Design review: a nanobody against the carrier domain of D-lysergyl-peptide-synthetase subunit 2 from Epichloe festucae var. lolii

Target sequence: APQTTTEKLLQQYFARVLNIPVEQVGADDHFFQRGGDSLTAMKLVAMARKDKHKLTVQDIFDSPRLSALACVVRSGK

Starting nanobody, numbered sequentially along the chain: QVQLVESGGGLVQAGGSLRLACIASGRTSSTDPMAWFRQAPGKEREFVAAIIWVEDFTYYGESVKGRFTISRDNAKNTVYLQMNRLKPEDTAVYFCAAGRLAYRGRGWEIREGFWGQGTQVTVSS

A model of the two together, with the target as the first chain:
């Protein structure tokens, strides 16, 4: 099935903050199991804010799989 | 170099409350996140709660969610753990930690961090 726009966005964020190739980031990847931590979570949130997406560190801790996290990302208001 | 000192432990009856404090000194730029862990006799150290002050973030272990509240007075470099509705299974040495919060297959841990010496909490039935 095709990746959603939000899943592709998160794929790029995961790749950048975890320093792994974007093509190696899957939809069911778990942020913390792929090497994420509190610092990289804060960096990811900062990038999302710049792109006007509503995402918090809490969201990442509560929904650490890429596909699940994509369901909680909202456009900024 | 960060020094962490816990206080506020003691003996309390089941259903009671205690408030722990963790005062940080030294290089305070290394004290966000801060977290509480606990270790009961014969058991592995268990994550309790964490706070990231700059993100307005708190996070709790399932066994304490709804009963414990972590907070921070950033001006005093002090993190608190308010423990309500205490149960005998909450009996443990409670440790304060500062550092990067990461997950391993065994659960949450602190990487590149500092630990206090712990404070005893004993909950009698």
């Amino acid at each position: 099935a095709p990746q959603t726009t939000t899943e592709k966005l998160l794929q790029q964020y995961f790749a950048r903050v975890l320093n792994i190739p974007v093509e190696q980031v899957g939809a069911d990847d778990h942020f913390f199991q792929r090497g994420g931590d509190s610092l990289t979570a804060m960096k990811l949130v900062a990038m999302a804010r710049k792109d006007k997406h509503k995402l918090t560190v809490q969201d990442i801790f509560d929904s650490p799989r890429l596909s699940a996290l994509a369901c909680v990302v909202r456009s900024g208001k | 170099q960060v020094q962490l000192v816990e206080s506020g432990g003691g003996l309390v009856q089941a259903g009671g409350s205690l408030r722990l404090a963790c005062i940080a000194s030294g290089r305070t730029s290394s004290t966000d996140p801060m977290a509480w862990f606990r270790q009961a006799p014969g058991k592995e150290r268990e994550f309790v709660a964490a706070i990231i002050w700059v993100e307005d973030f708190t996070y709790y272990g399932e066994s304490v969610k709804g009963r414990f509240t972590i907070s921070r007075d950033n001006a005093k470099n002090t993190v608190y753990l308010q423990m309500n509705r205490l149960k005998p299974e909450d009996t443990a040495v409670y440790f304060c930690a500062a550092g990067r919060l990461a997950y391993r297959g065994r659960g949450w841990e602190i990487r590149e961090g500092f630990w206090g010496q712990g404070t005893q909490v004993t909950v009698s039935s």

All structures and binding effects described here were predicted by computation, and none was measured.

1. Against the starting baseline, Leu101 to Glu was predicted to leave the nanobody a far poorer binder. Leu101, in CDR3, had hydrogen bonded through its backbone to target Ser38 and rested against target Phe61. The variant could not be placed reliably on the target, so its contacts were unknown. A carboxylate is costly to strip of water and is a poor partner for an aromatic face, which may explain the loss.

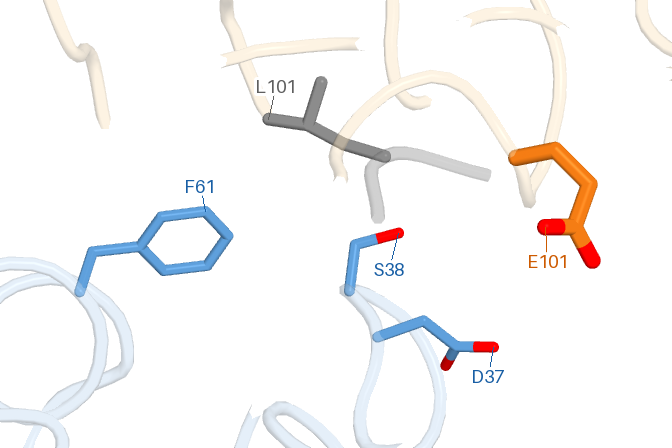
Leu101 to Glu, laid onto the earlier design's pose, with the old side chain in gray, the new one in orange, and target Asp37, Ser38 and Phe61 in blue. Each close-up shows one of several predicted models, with close polar atoms joined by dashes; some don't hold up in repeat predictions, and the text doesn't count them.

2. The substitution set Ile52 to Pro, Phe57 to Asn and Leu101 to Phe underperformed the baseline by a wide predicted margin. In CDR2, Ile52 had only grazed target Ser38, Met42 and Val57, while binder Phe57 had lain against target Val57, Gln58 and Phe61. No dependable complex emerged for the variant. Proline could have distorted CDR2, asparagine gave up a broad nonpolar surface, and phenylalanine may have crowded the leucine site, but their effects could not be separated.

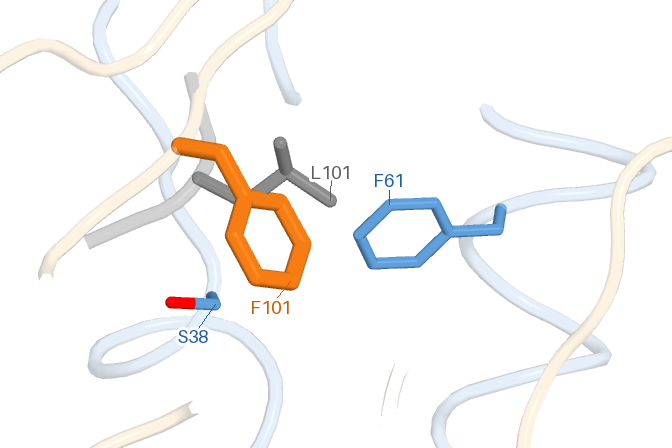
Leu101 to Phe, shown with target Ser38 and Phe61.

3. With Pro33 to Leu, Tyr59 to Ile and Leu101 to Val, predicted binding deteriorated sharply versus the baseline. Pro33 in CDR1 had made slight contact with target Ser38, and Tyr59 in CDR2 had joined binder Leu101 around target Phe61. The model found no convincing arrangement for this design. Shortening two of the side chains around that ring plausibly loosened the fit, although the CDR1 substitution could also have contributed.

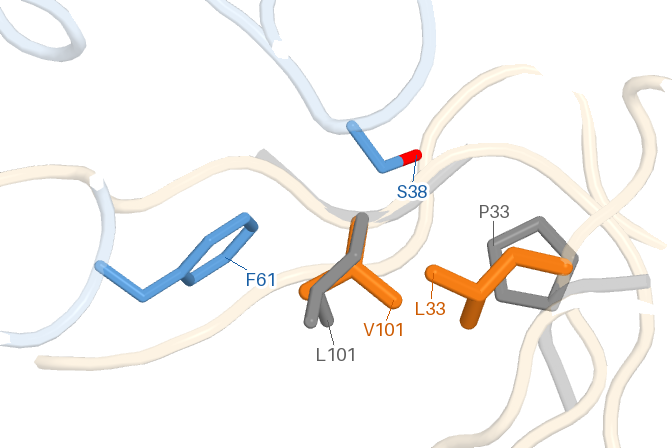
Leu101 to Val and Pro33 to Leu, shown with target Ser38 and Phe61.

4. The modelled interaction between the target and the Leu101 to Tyr variant suffered severely. Its placement was too uncertain to show whether the contacts with target Ser38 and Phe61 survived. Tyrosine can pair well with phenylalanine, but it is longer and more rigid than leucine and ends in a hydroxyl. The result suggested that this site depended on shape, perhaps because a side chain there had to fit while the backbone stayed within hydrogen bonding distance of the target.

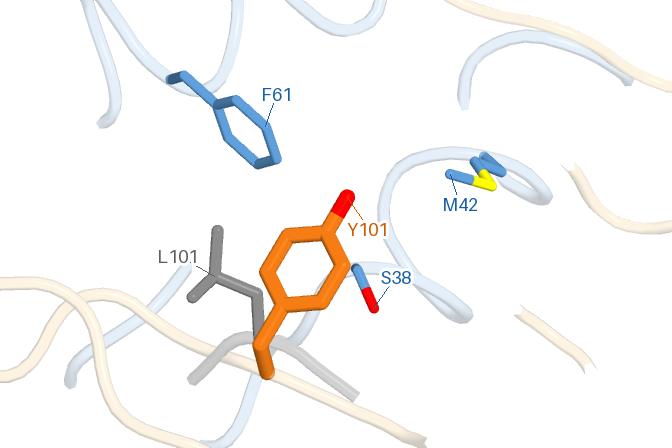
Leu101 to Tyr, shown with target Ser38, Met42 and Phe61.

5. Against the baseline, Phe57 to Trp was predicted to make a poorer binder. The tryptophan still lay against target Gln58 and Phe61 and added a hydrogen bond to Gln58, but it lost the contact with target Val57. Elsewhere, binder Arg100 gained packing against target Asp37, and binder Glu55 lost its packing against target Met42. The larger ring apparently fitted this patch less well, and the extra hydrogen bond did not make up the difference.

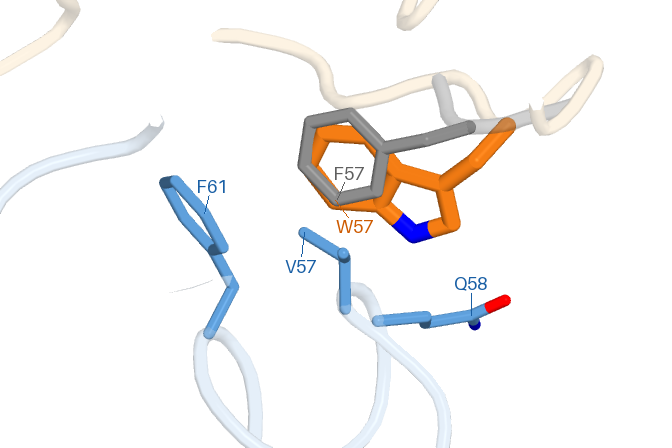
Phe57 to Trp, shown with target Val57, Gln58 and Phe61.

6. The Val54 to Ala design roughly matched the baseline in predicted binding. Neither residue at this CDR2 position held a steady contact with the target, so trimming two methyl groups probably removed nothing that the interface used. The substitution was not carried forward.

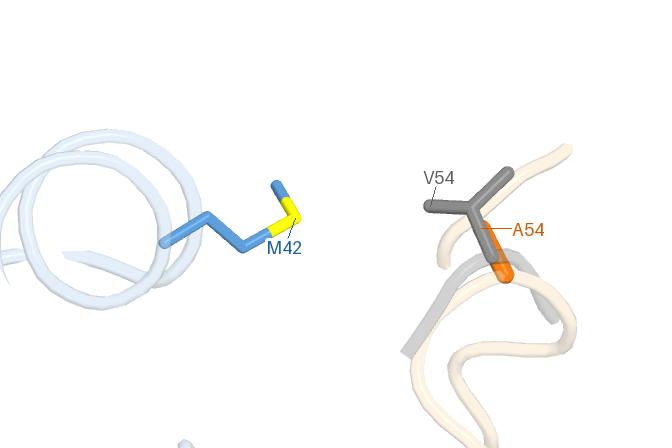
Val54 to Ala, shown with target Met42.

7. With Leu101 to Ser, computed binding fell far below the baseline, and no reliable bound structure was obtained. Serine retained the backbone groups that had hydrogen bonded to target Ser38, but it offered almost no nonpolar surface to target Phe61. This implied that the backbone alone was insufficient, and that the leucine side chain may have helped to seat it.

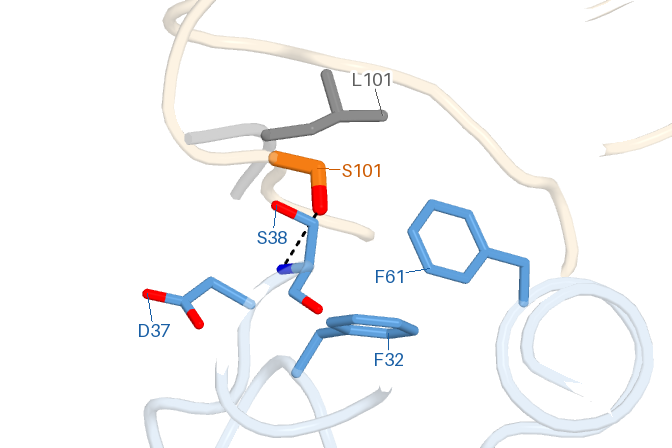
Leu101 to Ser, shown with target Phe32, Asp37, Ser38 and Phe61.

8. The predicted interaction between the target and the Leu101 to Gln variant suffered heavily. The model could not settle on a binding geometry. Glutamine is uncharged and closer to leucine in size than serine is, but it would present a polar amide to target Phe61. Together with the glutamate, tyrosine and serine designs, this pointed to a need for both the nonpolar character and the shape of leucine.

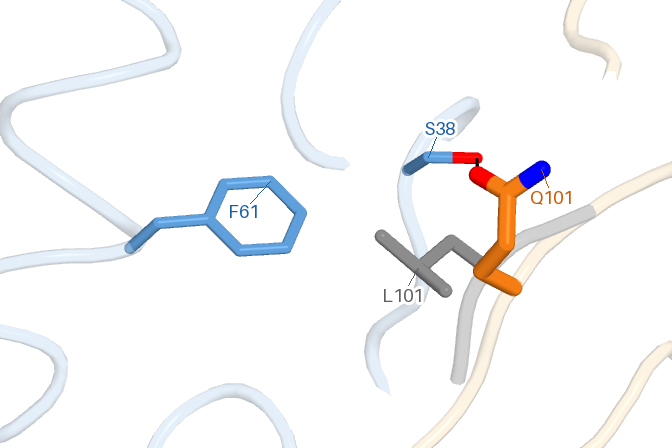
Leu101 to Gln, shown with target Ser38 and Phe61.

9. Against the baseline, Glu55 to Leu, Arg100 to Ser and Ala102 to Asn were predicted to leave a much poorer binder. Glu55 in CDR2 had leaned on target Met42 and Val57. In CDR3, Arg100 had formed a salt bridge with target Asp37 and touched target Leu39, while Ala102 had brushed target Gly36 and Asp37. The new contacts could not be established. Lost packing at binder position 100 or added bulk at 102 could have unsettled Leu101 between them, but no single substitution could be blamed.

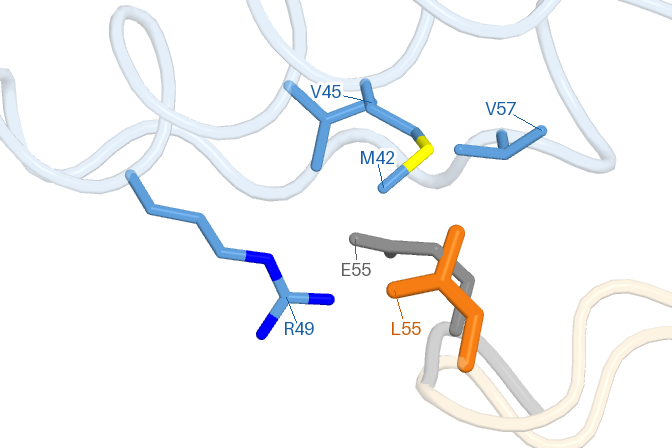
Glu55 to Leu, shown with target Met42, Val45, Arg49 and Val57.

10. The Ile52 to Met design outperformed the baseline by a large predicted margin. Where isoleucine had only skimmed target Ser38, Met42 and Val57, methionine packed against Met42 and Val57. Its longer, unbranched and flexible side chain probably reached a nonpolar patch that isoleucine had left underfilled. CDR1 also gained contacts, with Thr31 meeting target Met42 and Pro33 settling against target Ser38, while binder Glu55 lost its contact with target Val57. This design became the baseline.

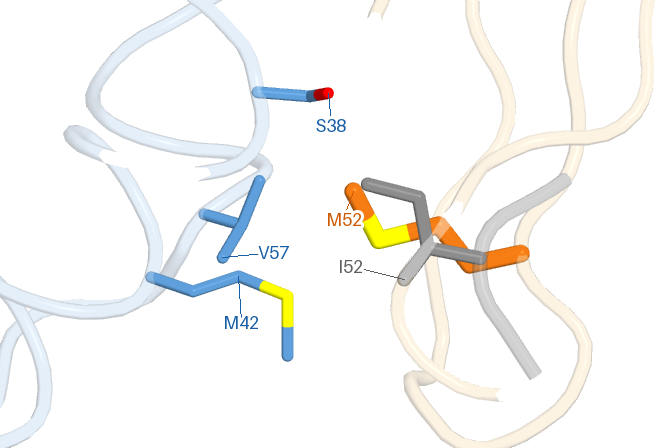
Ile52 to Met, shown with target Ser38, Met42 and Val57.

11. With Glu55 to Asp, Tyr59 to Asp and Arg100 to Tyr, modelled binding deteriorated greatly versus the new baseline. Binder Glu55 had been only marginally in contact with target Met42, whereas Tyr59 had packed against target Phe61 and Arg100 had engaged target Asp37 and Leu39. The variant gave no trustworthy complex. Replacing an aromatic neighbor of target Phe61 with a short, charged side chain was a plausible cause, though this design did not isolate it.

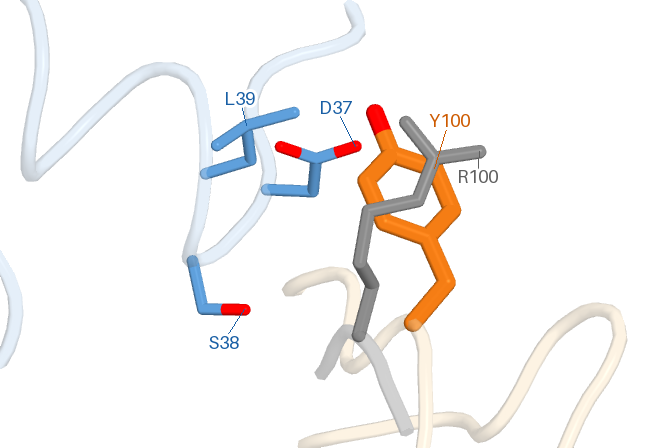
Arg100 to Tyr, laid onto the earlier design's pose, with target Asp37, Ser38 and Leu39.

12. The computed interaction between the target and the Thr58 to Met variant was essentially unaffected. This CDR2 position made a backbone hydrogen bond to target Gln58 both before and after, which probably explained its tolerance of a different side chain. Binder Glu55 regained contact with target Val57, while binder Tyr103 lost contact with target Phe32. The baseline kept Thr58.

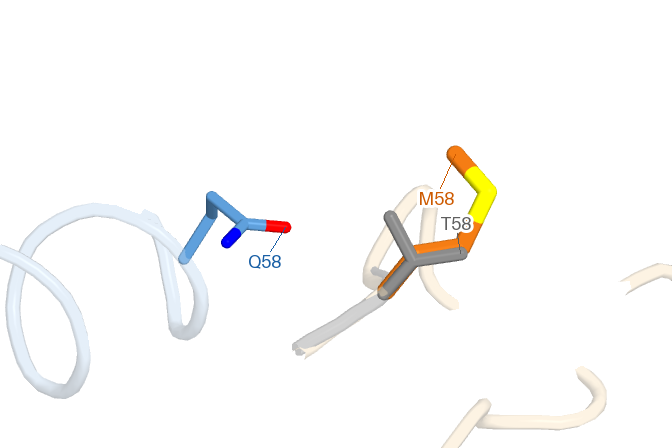
Thr58 to Met, shown with target Gln58.

13. Against the baseline, Phe57 to Ile was predicted to produce a far poorer binder. The phenyl ring had spanned target Val57, Gln58 and Phe61, and without it the nanobody could not be positioned with confidence. Isoleucine is also hydrophobic, but it is shorter, branched and lacks a flat face. Since the larger tryptophan had also lost ground, though less, the site appeared to prefer an aromatic ring of phenylalanine's size.

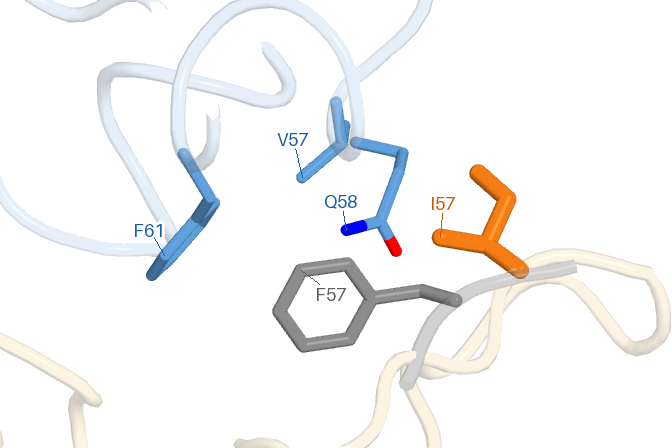
Phe57 to Ile, shown with target Val57, Gln58 and Phe61.

14. The substitution set Asp32 to Ser, Pro33 to Val and Tyr103 to Trp outperformed the baseline in predicted binding. In CDR1, Asp32 had lacked a steady contact, whereas serine touched target Met42; valine met target Ser38 more lightly than proline had. In CDR3, Tyr103 had contacted target Phe32 and Gln33, and tryptophan kept only Phe32. Binder Met52 gained target Ser38, binder Glu55 gained target Val57, and binder Thr31 lost target Met42. Removing a charge near the interface or offering a broader ring to target Phe32 may have helped, but the credit belonged to the set. All three substitutions entered the baseline.

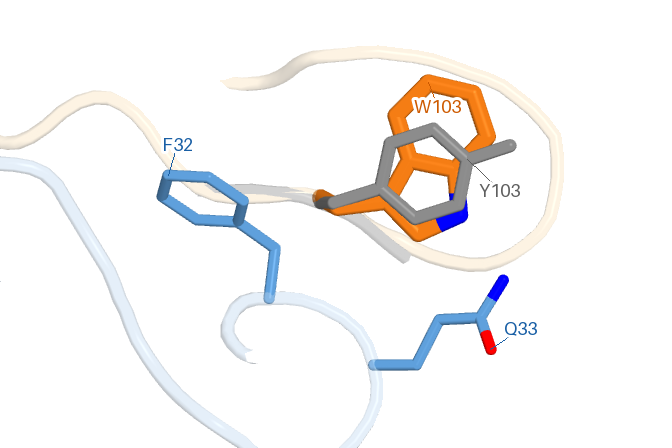
Tyr103 to Trp, shown with target Phe32 and Gln33.

15. With Glu55 to Arg, Arg100 to Tyr and Arg111 to Leu, predicted binding held about steady versus the baseline. Binder Arg55 kept the contact with target Val57 and added target Met42. Tyr100 stayed against target Leu39 but gave up the salt bridge to target Asp37. Arg111 in CDR3, paired with Asp37 in the starting design, had no steady contact in this baseline, and leucine only grazed that aspartate. Binder Thr31 replaced Ser32 against target Met42, and Met52 lost target Ser38. Gains and losses may have cancelled, but the salt bridge from position 100 appeared dispensable, and Tyr100 alone seemed unlikely to explain design 11. The set was not kept.

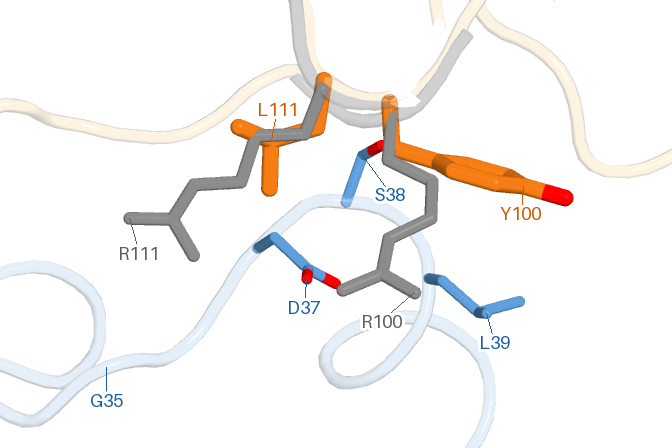
Arg100 to Tyr and Arg111 to Leu, shown with target Gly35, Asp37, Ser38 and Leu39.

16. The predicted interaction between the target and the Arg100 to His variant benefited. Histidine preserved the packing against target Leu39 and lost the salt bridge to target Asp37, which binder Arg111 took up. Binder Ser32 left target Met42 to pack against target Ser38 and hydrogen bond with it. One reading was that the aspartate needed only one arginine, and that a compact, mostly neutral ring left room for neighboring side chains to settle. This design became the baseline.

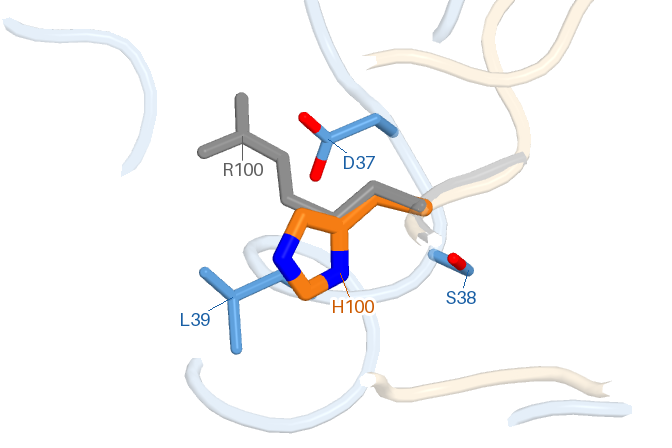
Arg100 to His, shown with target Asp37, Ser38 and Leu39.

17. Against the baseline, Val54 to Thr was predicted to leave binding about unchanged. Valine had made no steady contact, and the similarly sized threonine only brushed target Met42. Binder Ser32 gained a hydrogen bond to the backbone of target Leu39, without a clear benefit. As with alanine earlier, position 54 seemed too peripheral to matter much, and the substitution was not adopted.

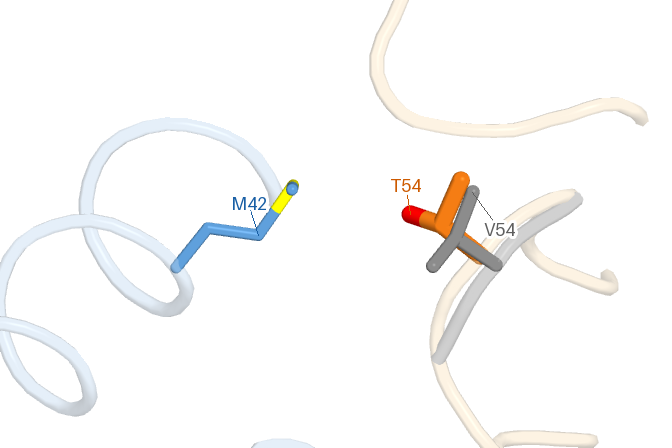
Val54 to Thr, shown with target Met42.

The best overall was design 16, which was predicted to bind far better than the starting nanobody and had a confidently modelled interface. It carried Asp32 to Ser, Pro33 to Val, Ile52 to Met, Arg100 to His and Tyr103 to Trp.

Final sequence: QVQLVESGGGLVQAGGSLRLACIASGRTSSTSVMAWFRQAPGKEREFVAAIMWVEDFTYYGESVKGRFTISRDNAKNTVYLQMNRLKPEDTAVYFCAAGHLAWRGRGWEIREGFWGQGTQVTVSS

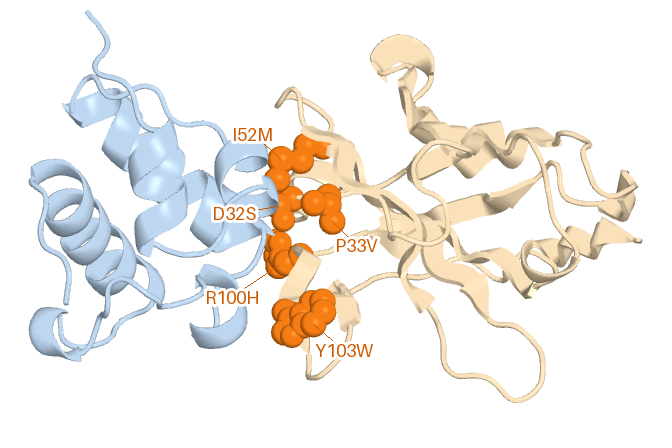
The whole final complex, with the target in pale blue, the binder in pale orange, and the side chains that differ from the start as orange spheres.

The predictions favored a closely fitted nonpolar cluster around target Phe61 and Phe32. Binder Phe57, Tyr59, Leu101 and Trp108 surrounded the first ring, and binder Trp103 and Trp108 met the second. The clearest preferences were leucine at 101, with its backbone bonded to target Ser38, and phenylalanine at 57. Support for aromatics at the other positions was less direct, since 59 and 103 changed only in combinations and 108 was never varied. Alongside this cluster, the predictions favored the long, flexible methionine at binder position 52, which reached target Met42 and Val57 and gave the largest single gain.

Around target Asp37, Ser38 and Leu39, the favored arrangement had binder His100 against the leucine, Arg111 paired with the aspartate, and a small polar Ser32 hydrogen bonded to the serine. Binder positions 54 and 58 tolerated the substitutions tried. Binder Glu55 formed a salt bridge with target Arg49 in the final model, but its partners shifted between designs and it was never tested alone. The changes to avoid, on these predictions, were charged, polar, small or bulky aromatic residues at 101, a branched aliphatic or a larger ring at 57 and, less certainly, loss of the aromatic ring at 59.